Designing a minibinder against a DUF1842 protein from Pseudoalteromonas ulvae

The binder covered a sheet of strands on this DUF1842 domain-containing protein, along with some adjoining loops. That surface mixed hydrophobic side chains with charged and polar ones, and the 91-residue binder met it with two helices and an N-terminal loop.

Target: MGTVNVQWGGCPLTYHVRANPKHANPFSVNELLLHVLVDISEQTLSGVGHLMGFGAHSTLNSSSFIYGDWCVSQELKATPILVVADGVFPQAVFSEQSCTERENLKLTLSLRDDWKTGFANIVYFEAGQWVEMNAANVTLSACGDVEQLNELCQQFPALKMIGH

Starting binder: SFLPLFLSYDGLLAFIKALFDEDGGSGDDKKKKMKNLRVLRRFIERLLTIFEASDDDEDEDEDDEEAKKYRKQLRRLLAYLDELEEKVEEQ

Structure prediction before any mutation:
Amino acid sequence: MGTVNVQWGGCPLTYHVRANPKHANPFSVNELLLHVLVDISEQTLSGVGHLMGFGAHSTLNSSSFIYGDWCVSQELKATPILVVADGVFPQAVFSEQSCTERENLKLTLSLRDDWKTGFANIVYFEAGQWVEMNAANVTLSACGDVEQLNELCQQFPALKMIGH
Amino acid sequence: SFLPLFLSYDGLLAFIKALFDEDGGSGDDKKKKMKNLRVLRRFIERLLTIFEASDDDEDEDEDDEEAKKYRKQLRRLLAYLDELEEKVEEQ
């Protein structure tokens, strides 16, 4: 119990962000895999993202270092947890030889109060163009620390007190 | 339709009003209020970027009219947030 509170800050979470089938082209990039740390006290989120595709289209395997912030609202009915984040090319931080462009990903998440499911809007940089993947489905596939996830879920105690 | 999936104007407005109604008496409460306002502002700005029409007369269907209405609503929310951030900083 006591030692878990002094480890590296943040709750490690892995999300799959998948294109909505009604809006997706089955021959293009259809998934963003997010490995993030969510910090309760600073209300931040950081980590890495991997953009993936399927099928006959060339699958783009690009990556981003992710940095963002979150807040919680009891006034938002279905998805009270809001996340806004940006991604940058990993090589742009350490290399002189690649393009000078920093950003390759723009992300919003709207999550349910359990931090497990929700929706996303993604704008990603591919082949010189910004491409949108809106209303994507978000699912949590892994949680590195169940106690920290439970603590995240306690961020709106007023809803739990109302629920009897 | 796309817009009812997760966020409504009325929900966002209610959230902004709740942030304004918080009685932040201490410096820590003011910092959290400002953080929440900044996150919400960035979130709304990002939504506006996503719903921004292209520059090529592309308005092909009825969903573009609903998106244009939503964009106007989001701009009104941003203006309201600017007002509230000024009031919080004065406290």
């Amino acid at each position: 119990m006591g030692t878990v509170n002094v480890q590296w800050g943040g709750c490690p979470l892995t999300y799959h962000v998948r294109a909505n089938p009604k809006h997706a082209n089955p021959f293009s990039v259809n998934e963003l895999l997010l490995h993030v740390l969510v910090d309760i006290s600073e209300q931040t989120l950081s980590g890495v993202g991997h953009l993936m595709g399927f099928g006959a289209h060339s699958t783009l395997n690009s990556s981003s270092f992710i940095y963002g912030d979150w807040c919680v609202s009891q006034e938002l009915k279905a998805t009270p947890i809001l996340v806004v984040a940006d991604g940058v090319f990993p090589q742009a931080v350490f290399s002189e030889q690649s393009c000078t462009e920093r950003e390759n990903l723009k992300l919003t998440l709207s999550l349910r109060d359990d931090w497990k499911t929700g929706f996303a809007n993604i704008v990603y940089f591919e082949a010189g163009q910004w491409v949108e993947m809106n209303a994507a489905n978000v699912t949590l596939s892994a949680c590195g620390d169940v106690e920290q996830l439970n603590e995240l879920c306690q961020q709106f105690p007023a809803l739990k007190m109302i629920g009897h | 339709s796309f817009l009812p999936l997760f966020l409504s104007y009325d929900g966002l407005l209610a959230f902004i009003k709740a942030l304004f109604d918080e009685d932040g008496g201490s410096g820590d409460d003011k910092k959290k209020k400002m953080k929440n306002l900044r996150v919400l502002r960035r979130f709304i700005e990002r939504l506006l970027t996503i719903f921004e029409a292209s520059d090529d007369d592309e308005d092909e269907d009825e969903d573009d009219e609903e998106a244009k209405k939503y964009r106007k609503q989001l701009r009104r929310l941003l203006a309201y947030l600017d007002e509230l951030e000024e009031k919080v900083e004065e406290q």

All structures and binding effects here were computed, and none was measured. Each mutant was built on and compared with the reference, meaning the best design up to that point.

The first mutant combined Phe15→Tyr and Ala18→Ser in helix 1 with Leu40→Phe in helix 2. Phe15 had rested on target Cys71, Val72 and Ser73, Ala18 on target Glu75, and Leu40 had grazed target Leu82. The predicted result was a large setback. Tyr15 hydrogen-bonded to the target's Val72 backbone but left Cys71, Ser18 bonded to target Glu75, and Phe40 leaned on target Leu82. The new bonds may not have repaid the cost of taking hydroxyls out of water.

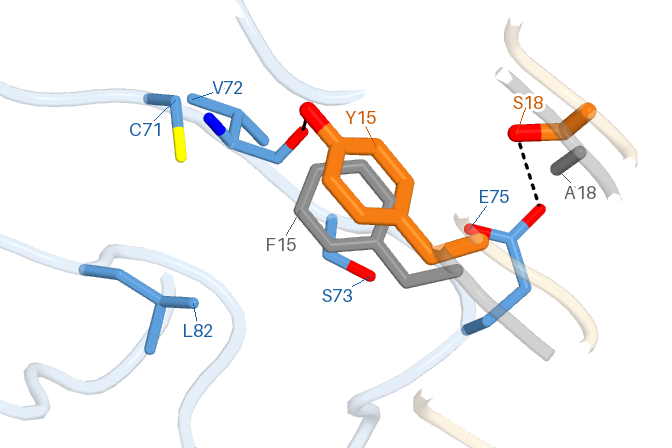
Phe15→Tyr and Ala18→Ser near target Cys71, Val72, Ser73 and Glu75, with old side chains gray, new ones orange and target residues blue. Dashes in these pictures mark polar contacts in a single prediction; the description keeps to bonds found in a majority of the models.

Next came Ala14→Tyr and Leu47→Phe. Ala14 had sat against target Glu75, while Leu47, in helix 2, had brushed target Thr108 and Asn121. Predicted affinity was much lower. Neither ring made more than a glancing contact, and binder Arg46 slipped off target Val84, so the bulk may have disturbed the fit.

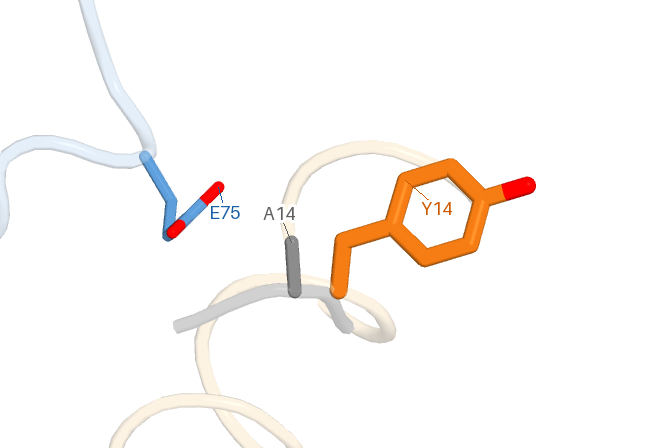
Ala14→Tyr beside target Glu75.

Phe2→Val and Leu5→Phe, in the loop, were paired with Leu12→Ile in helix 1. Phe2 had touched target Ala135, Leu12 had touched target Leu76, and Leu5 had no steady partner. The modelled complex was about as tight as the reference. Phe5 reached target Phe119 and Ala135, Val2 moved to target His23, and Ile12 eased off target Leu76. Gains and losses plausibly cancelled.

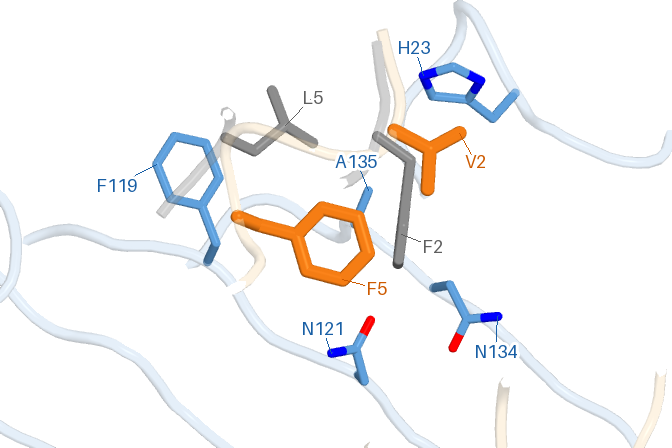
Leu5→Phe and Phe2→Val near target His23, Phe119 and Ala135.

Another mutant carried Leu12→His, Arg46→Ile and Leu47→Met. Leu12 and Leu47 had lain by target Leu76 and Asn121, respectively. Arg46, in helix 2, had spanned target Val84, Lys106 and Thr108, bonding to the Ala85 backbone and forming a salt bridge with Asp86. The prediction showed looser binding. His12 kept its neighbor and Met47 settled against target Asn121, but Ile46 retained only target Lys106 and Thr108. Its inability to make polar bonds was a likely cost.

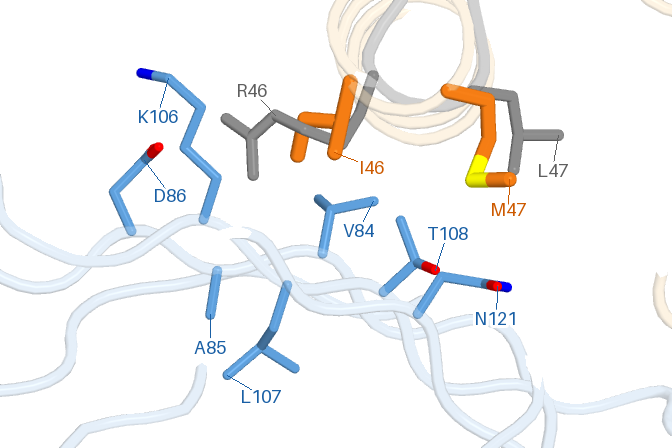
Arg46→Ile and Leu47→Met near target Val84, Asp86, Lys106 and Asn121.

Lys35→Arg and Arg42→Lys swapped two basic residues in helix 2. Both had formed salt bridges with target Asp69, and Arg42 also with target Asp86. This was a predicted setback. Arg35 paired with target Glu42 instead, and Lys42 held only Asp69 of the two target aspartates. Lysine's compact amine probably could not span them as arginine's broad tip had.

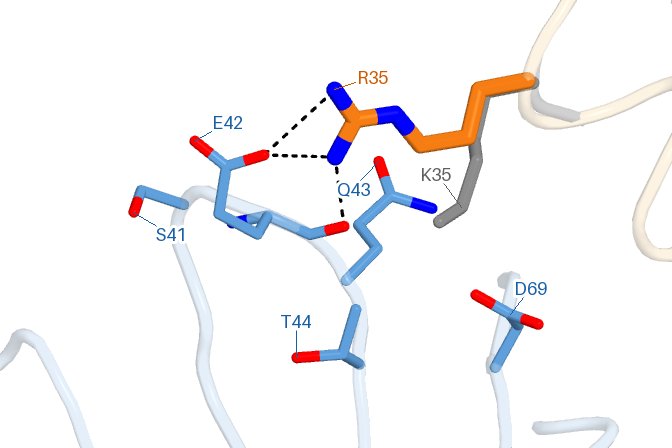
Lys35→Arg near target Glu42, Gln43 and Asp69.

Phe43→Tyr, Arg46→Gln and Ile50→Thr ran along helix 2. Phe43 had covered target Leu82, Val83, Val84 and Thr108, Arg46 had paired with target Asp86, and Ile50 had touched target Val123. Computed affinity stayed about the same. Tyr43 added hydrogen bonds to target Ser110 and the Leu109 backbone, Gln46 bonded to the target's Ala85 and Leu107 backbone, and Thr50 kept its neighbor. These bonds may have offset the lost salt bridge.

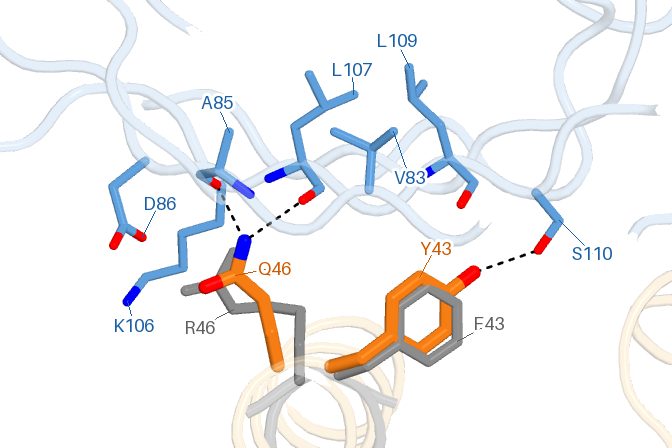
Phe43→Tyr and Arg46→Gln near target Ala85, Leu107, Leu109 and Ser110.

Then came Gly11→Glu and Ile50→Ala. Gly11, in helix 1, had only skimmed target Glu75 and Leu76, while Ile50 had rested on target Val123. The complex was predicted to be tighter, and this became the reference. Glu11 lay along target Glu75, Leu76 and Lys77, binder Phe15 extended its contact to that loop, and Ala50 gave up target Val123. Replacing glycine may have filled a gap and steadied the helix, though neither substitution was tested alone.

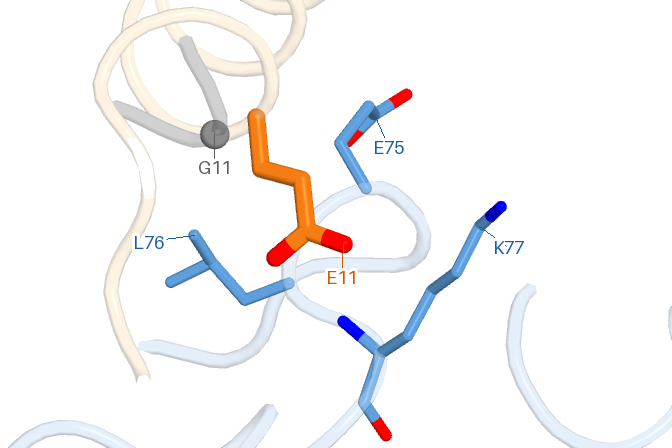
Gly11→Glu beside target Glu75, Leu76 and Lys77.

Phe15→Val, Arg46→Glu and Leu47→Phe followed. Phe15 had stretched from target Cys71 to Leu76, Arg46 had paired with target Asp86, and Leu47 had grazed target Asn121. The model showed much looser binding. Val15 reached only target Ser73 and Leu76, Glu46 only target Thr108, and Phe47 had no lasting contact. Losing a ring and placing an acid near target Asp86 probably both hurt.

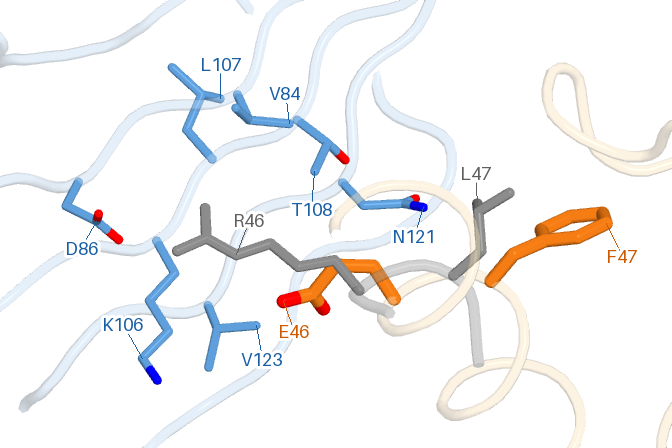
Arg46→Glu and Leu47→Phe near target Asp86, Thr108 and Asn121.

The next pair was Phe6→Tyr, in the loop, and Lys35→Thr. Phe6 had touched target Phe119, and Lys35 had engaged target Glu42, Gln43 and Asp69. The predicted change was neutral. Tyr6 added contact with target Ser110, while Thr35 kept only target Gln43. Binder Lys31 formed a salt bridge with target Glu42, perhaps compensating.

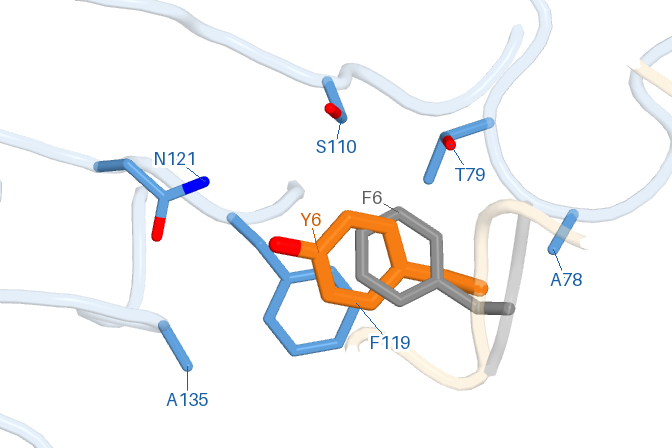
Phe6→Tyr near target Ser110, Phe119 and Asn121.

Lys32→Asn, Val39→Thr and Leu47→Phe all fell in helix 2. Val39 had sat on target Asp69, Trp70 and Cys71, while Lys32 and Leu47 had brushed target Gln43 and Asn121, respectively. Predicted affinity was essentially unchanged. Thr39, shaped much like valine, kept the same neighbors, Asn32 lost touch, and Phe47 met target Asn121. Phe47 thus looked tolerable, which cast suspicion on its companions in earlier mutants.

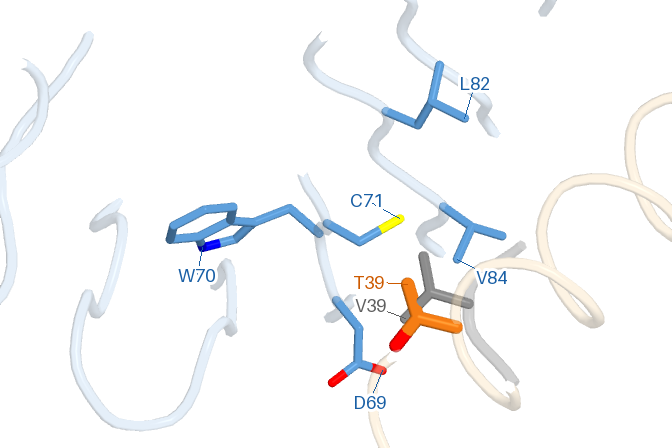
Val39→Thr against target Asp69, Trp70 and Cys71.

Phe15→Leu came with Asn36→Ala in helix 2. Phe15 had covered the target's Cys71 to Leu76 stretch, and Asn36 had hydrogen-bonded to target Gln43. The complex was expected to be far looser than the reference. The binder could not be placed reliably, so there were no contacts to explain the drop.

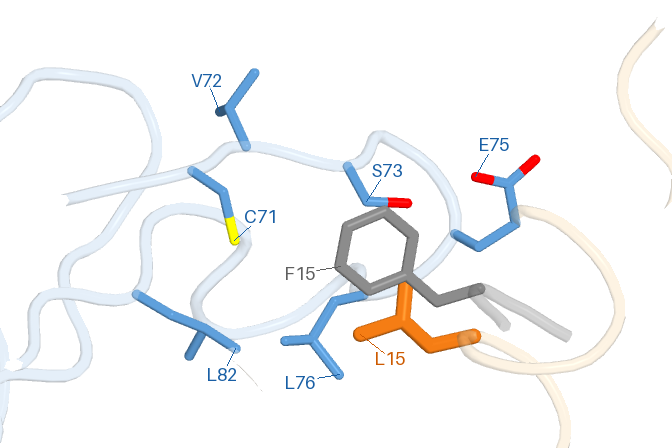
Phe15→Leu near target Cys71, Val72, Ser73 and Leu76.

Glu11→Arg, Phe15→Leu and Arg46→Leu were tried together. Glu11 had lined the target's Glu75 to Lys77 loop, Phe15 had reached back to target Cys71, and Arg46 had paired with target Asp86. Much weaker binding was predicted. Arg11 bonded to the target's Glu75 backbone, Leu15 touched only target Glu75 and Leu76, and Leu46 only target Lys106. Both leucines seemed to leave strand surface uncovered.

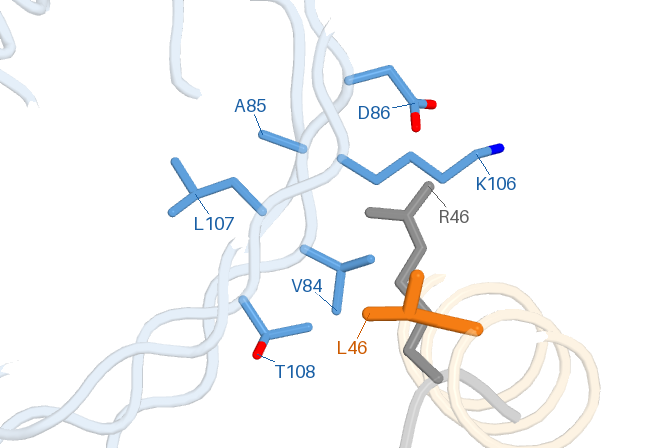
Arg46→Leu near target Val84, Asp86 and Lys106.

Another combination was Phe6→Tyr, Val39→Ile and Arg46→Tyr. Phe6 had touched target Phe119, Val39 target Asp69 through Cys71, and Arg46 the target strands around Asp86 and Lys106. This was a predicted improvement and became the reference. Tyr6 hydrogen-bonded to target Asn121, Ile39 kept valine's neighbors, and Tyr46 lay across target Val84 and Lys106 while bonding to Asp86. Tyrosine plausibly supplied both surface coverage and a partner for the acid, but the credit could not be divided.

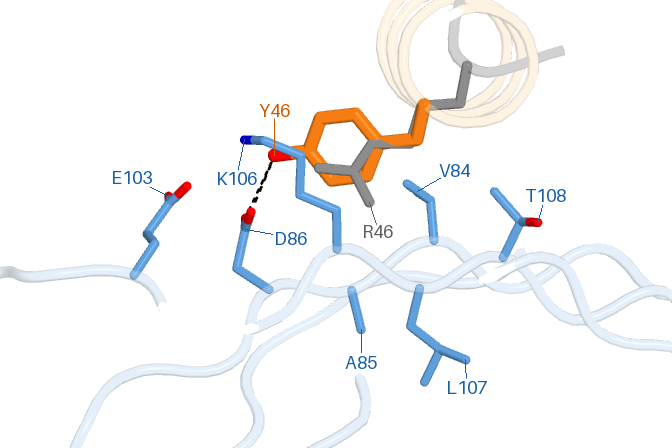
Arg46→Tyr near target Val84, Asp86 and Lys106.

Glu11→His was then paired with Phe51→His in helix 2. Glu11 had rested on target Glu75 and Leu76, and Phe51 on target Asn134. Computed affinity fell. Both histidines made only faint contact, and binder Leu7 and Leu12 came away from target Leu76, suggesting a poorer grip on that loop.

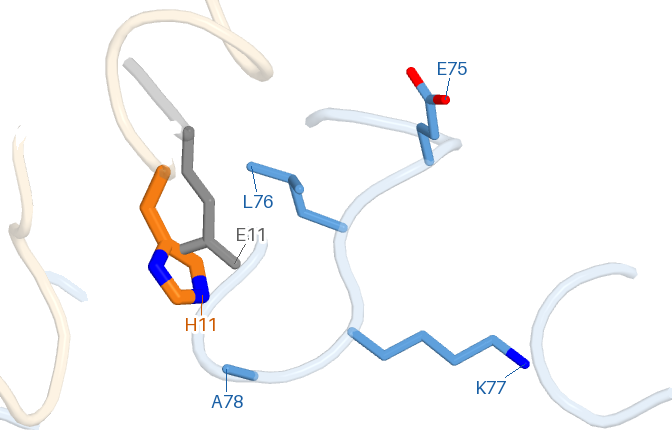
Glu11→His near target Glu75, Leu76 and Lys77.

Asn36→Lys and Arg42→Met followed. Asn36 had bonded to target Gln43, and Arg42 had bridged target Asp69 and Asp86. The modelled complex was much looser than the reference. Lys36 merely skimmed target Cys71 and Val72, and Met42 kept only target Val84. Leaving the aspartates without their positive partner was a likely cause, alongside the lost hydrogen bond.

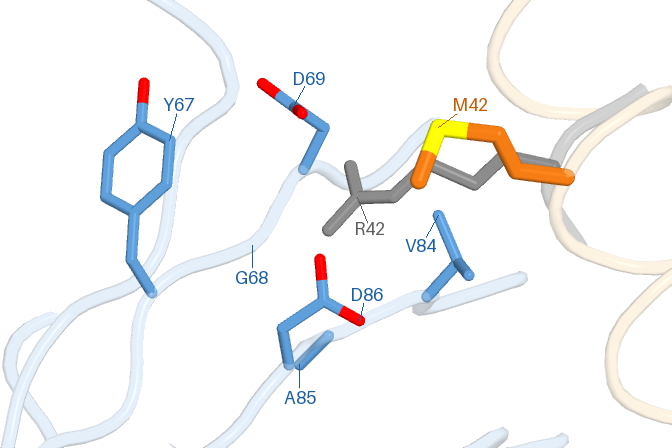
Arg42→Met near target Asp69, Val84 and Asp86.

Tyr46→Trp came with Phe51→Ala. Tyr46 had touched target Val84 and bonded to Asp86, while Phe51 had rested on target Asn134. The prediction showed far looser binding. Trp46 shifted toward target Asn121, Ile122 and Val123, Ala51 lost contact, and binder Tyr6 lost its bond to target Asn121. The larger ring may have unseated the helix, though removing Phe51 could also have contributed.

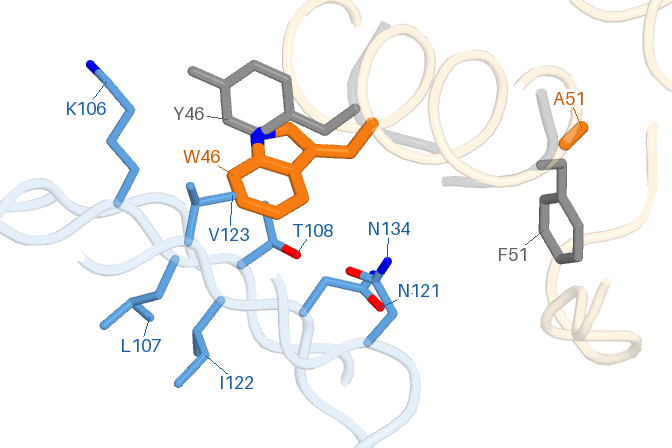
Tyr46→Trp and Phe51→Ala near target Lys106, Asn121, Val123 and Asn134, with the old binder laid onto the new pose.

The best design overall carried Phe6→Tyr, Gly11→Glu, Val39→Ile, Arg46→Tyr and Ile50→Ala. It was predicted to bind better than the start, with a confidently modelled interface.

Final binder: SFLPLYLSYDELLAFIKALFDEDGGSGDDKKKKMKNLRILRRFIEYLLTAFEASDDDEDEDEDDEEAKKYRKQLRRLLAYLDELEEKVEEQ

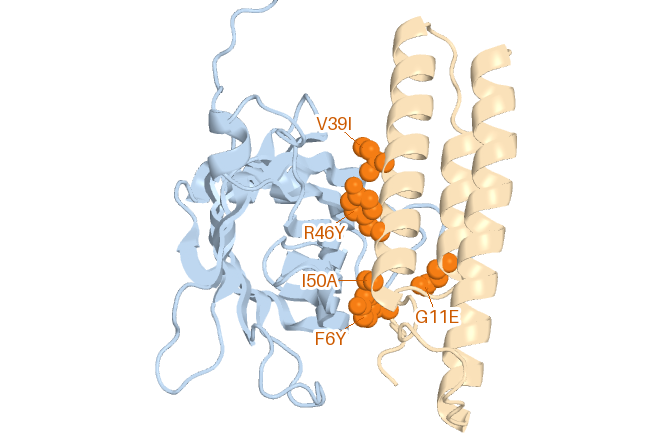
The whole final complex, with the target pale blue, the binder pale orange and side chains that differ from the start as orange spheres.

Since substitutions always came in groups, each preference is an inference. The predictions favor phenylalanine at binder position 15, over target Cys71 to Ser73, and arginine at 42, between target Asp69 and Asp86. Every mutant that replaced either fared worse, as did those replacing Asn36, the partner of target Gln43. They also favor an aromatic ring at 43 over target Leu82 to Val84, and a beta-branched residue at 39. Position 46 seems to need length and a hydrogen-bond donor that reaches target Asp86 or the nearby backbone, as with tyrosine, arginine or glutamine.

Around that core, the predictions favor Glu11 against the target's Leu76 loop, Tyr6 by target Phe119 and Asn121, and Phe51 on target Asn134, with more freedom at binder positions 2, 35, 47 and 50. They argue against aliphatic, acidic or tryptophan side chains at 46, and against a bulky ring at 14.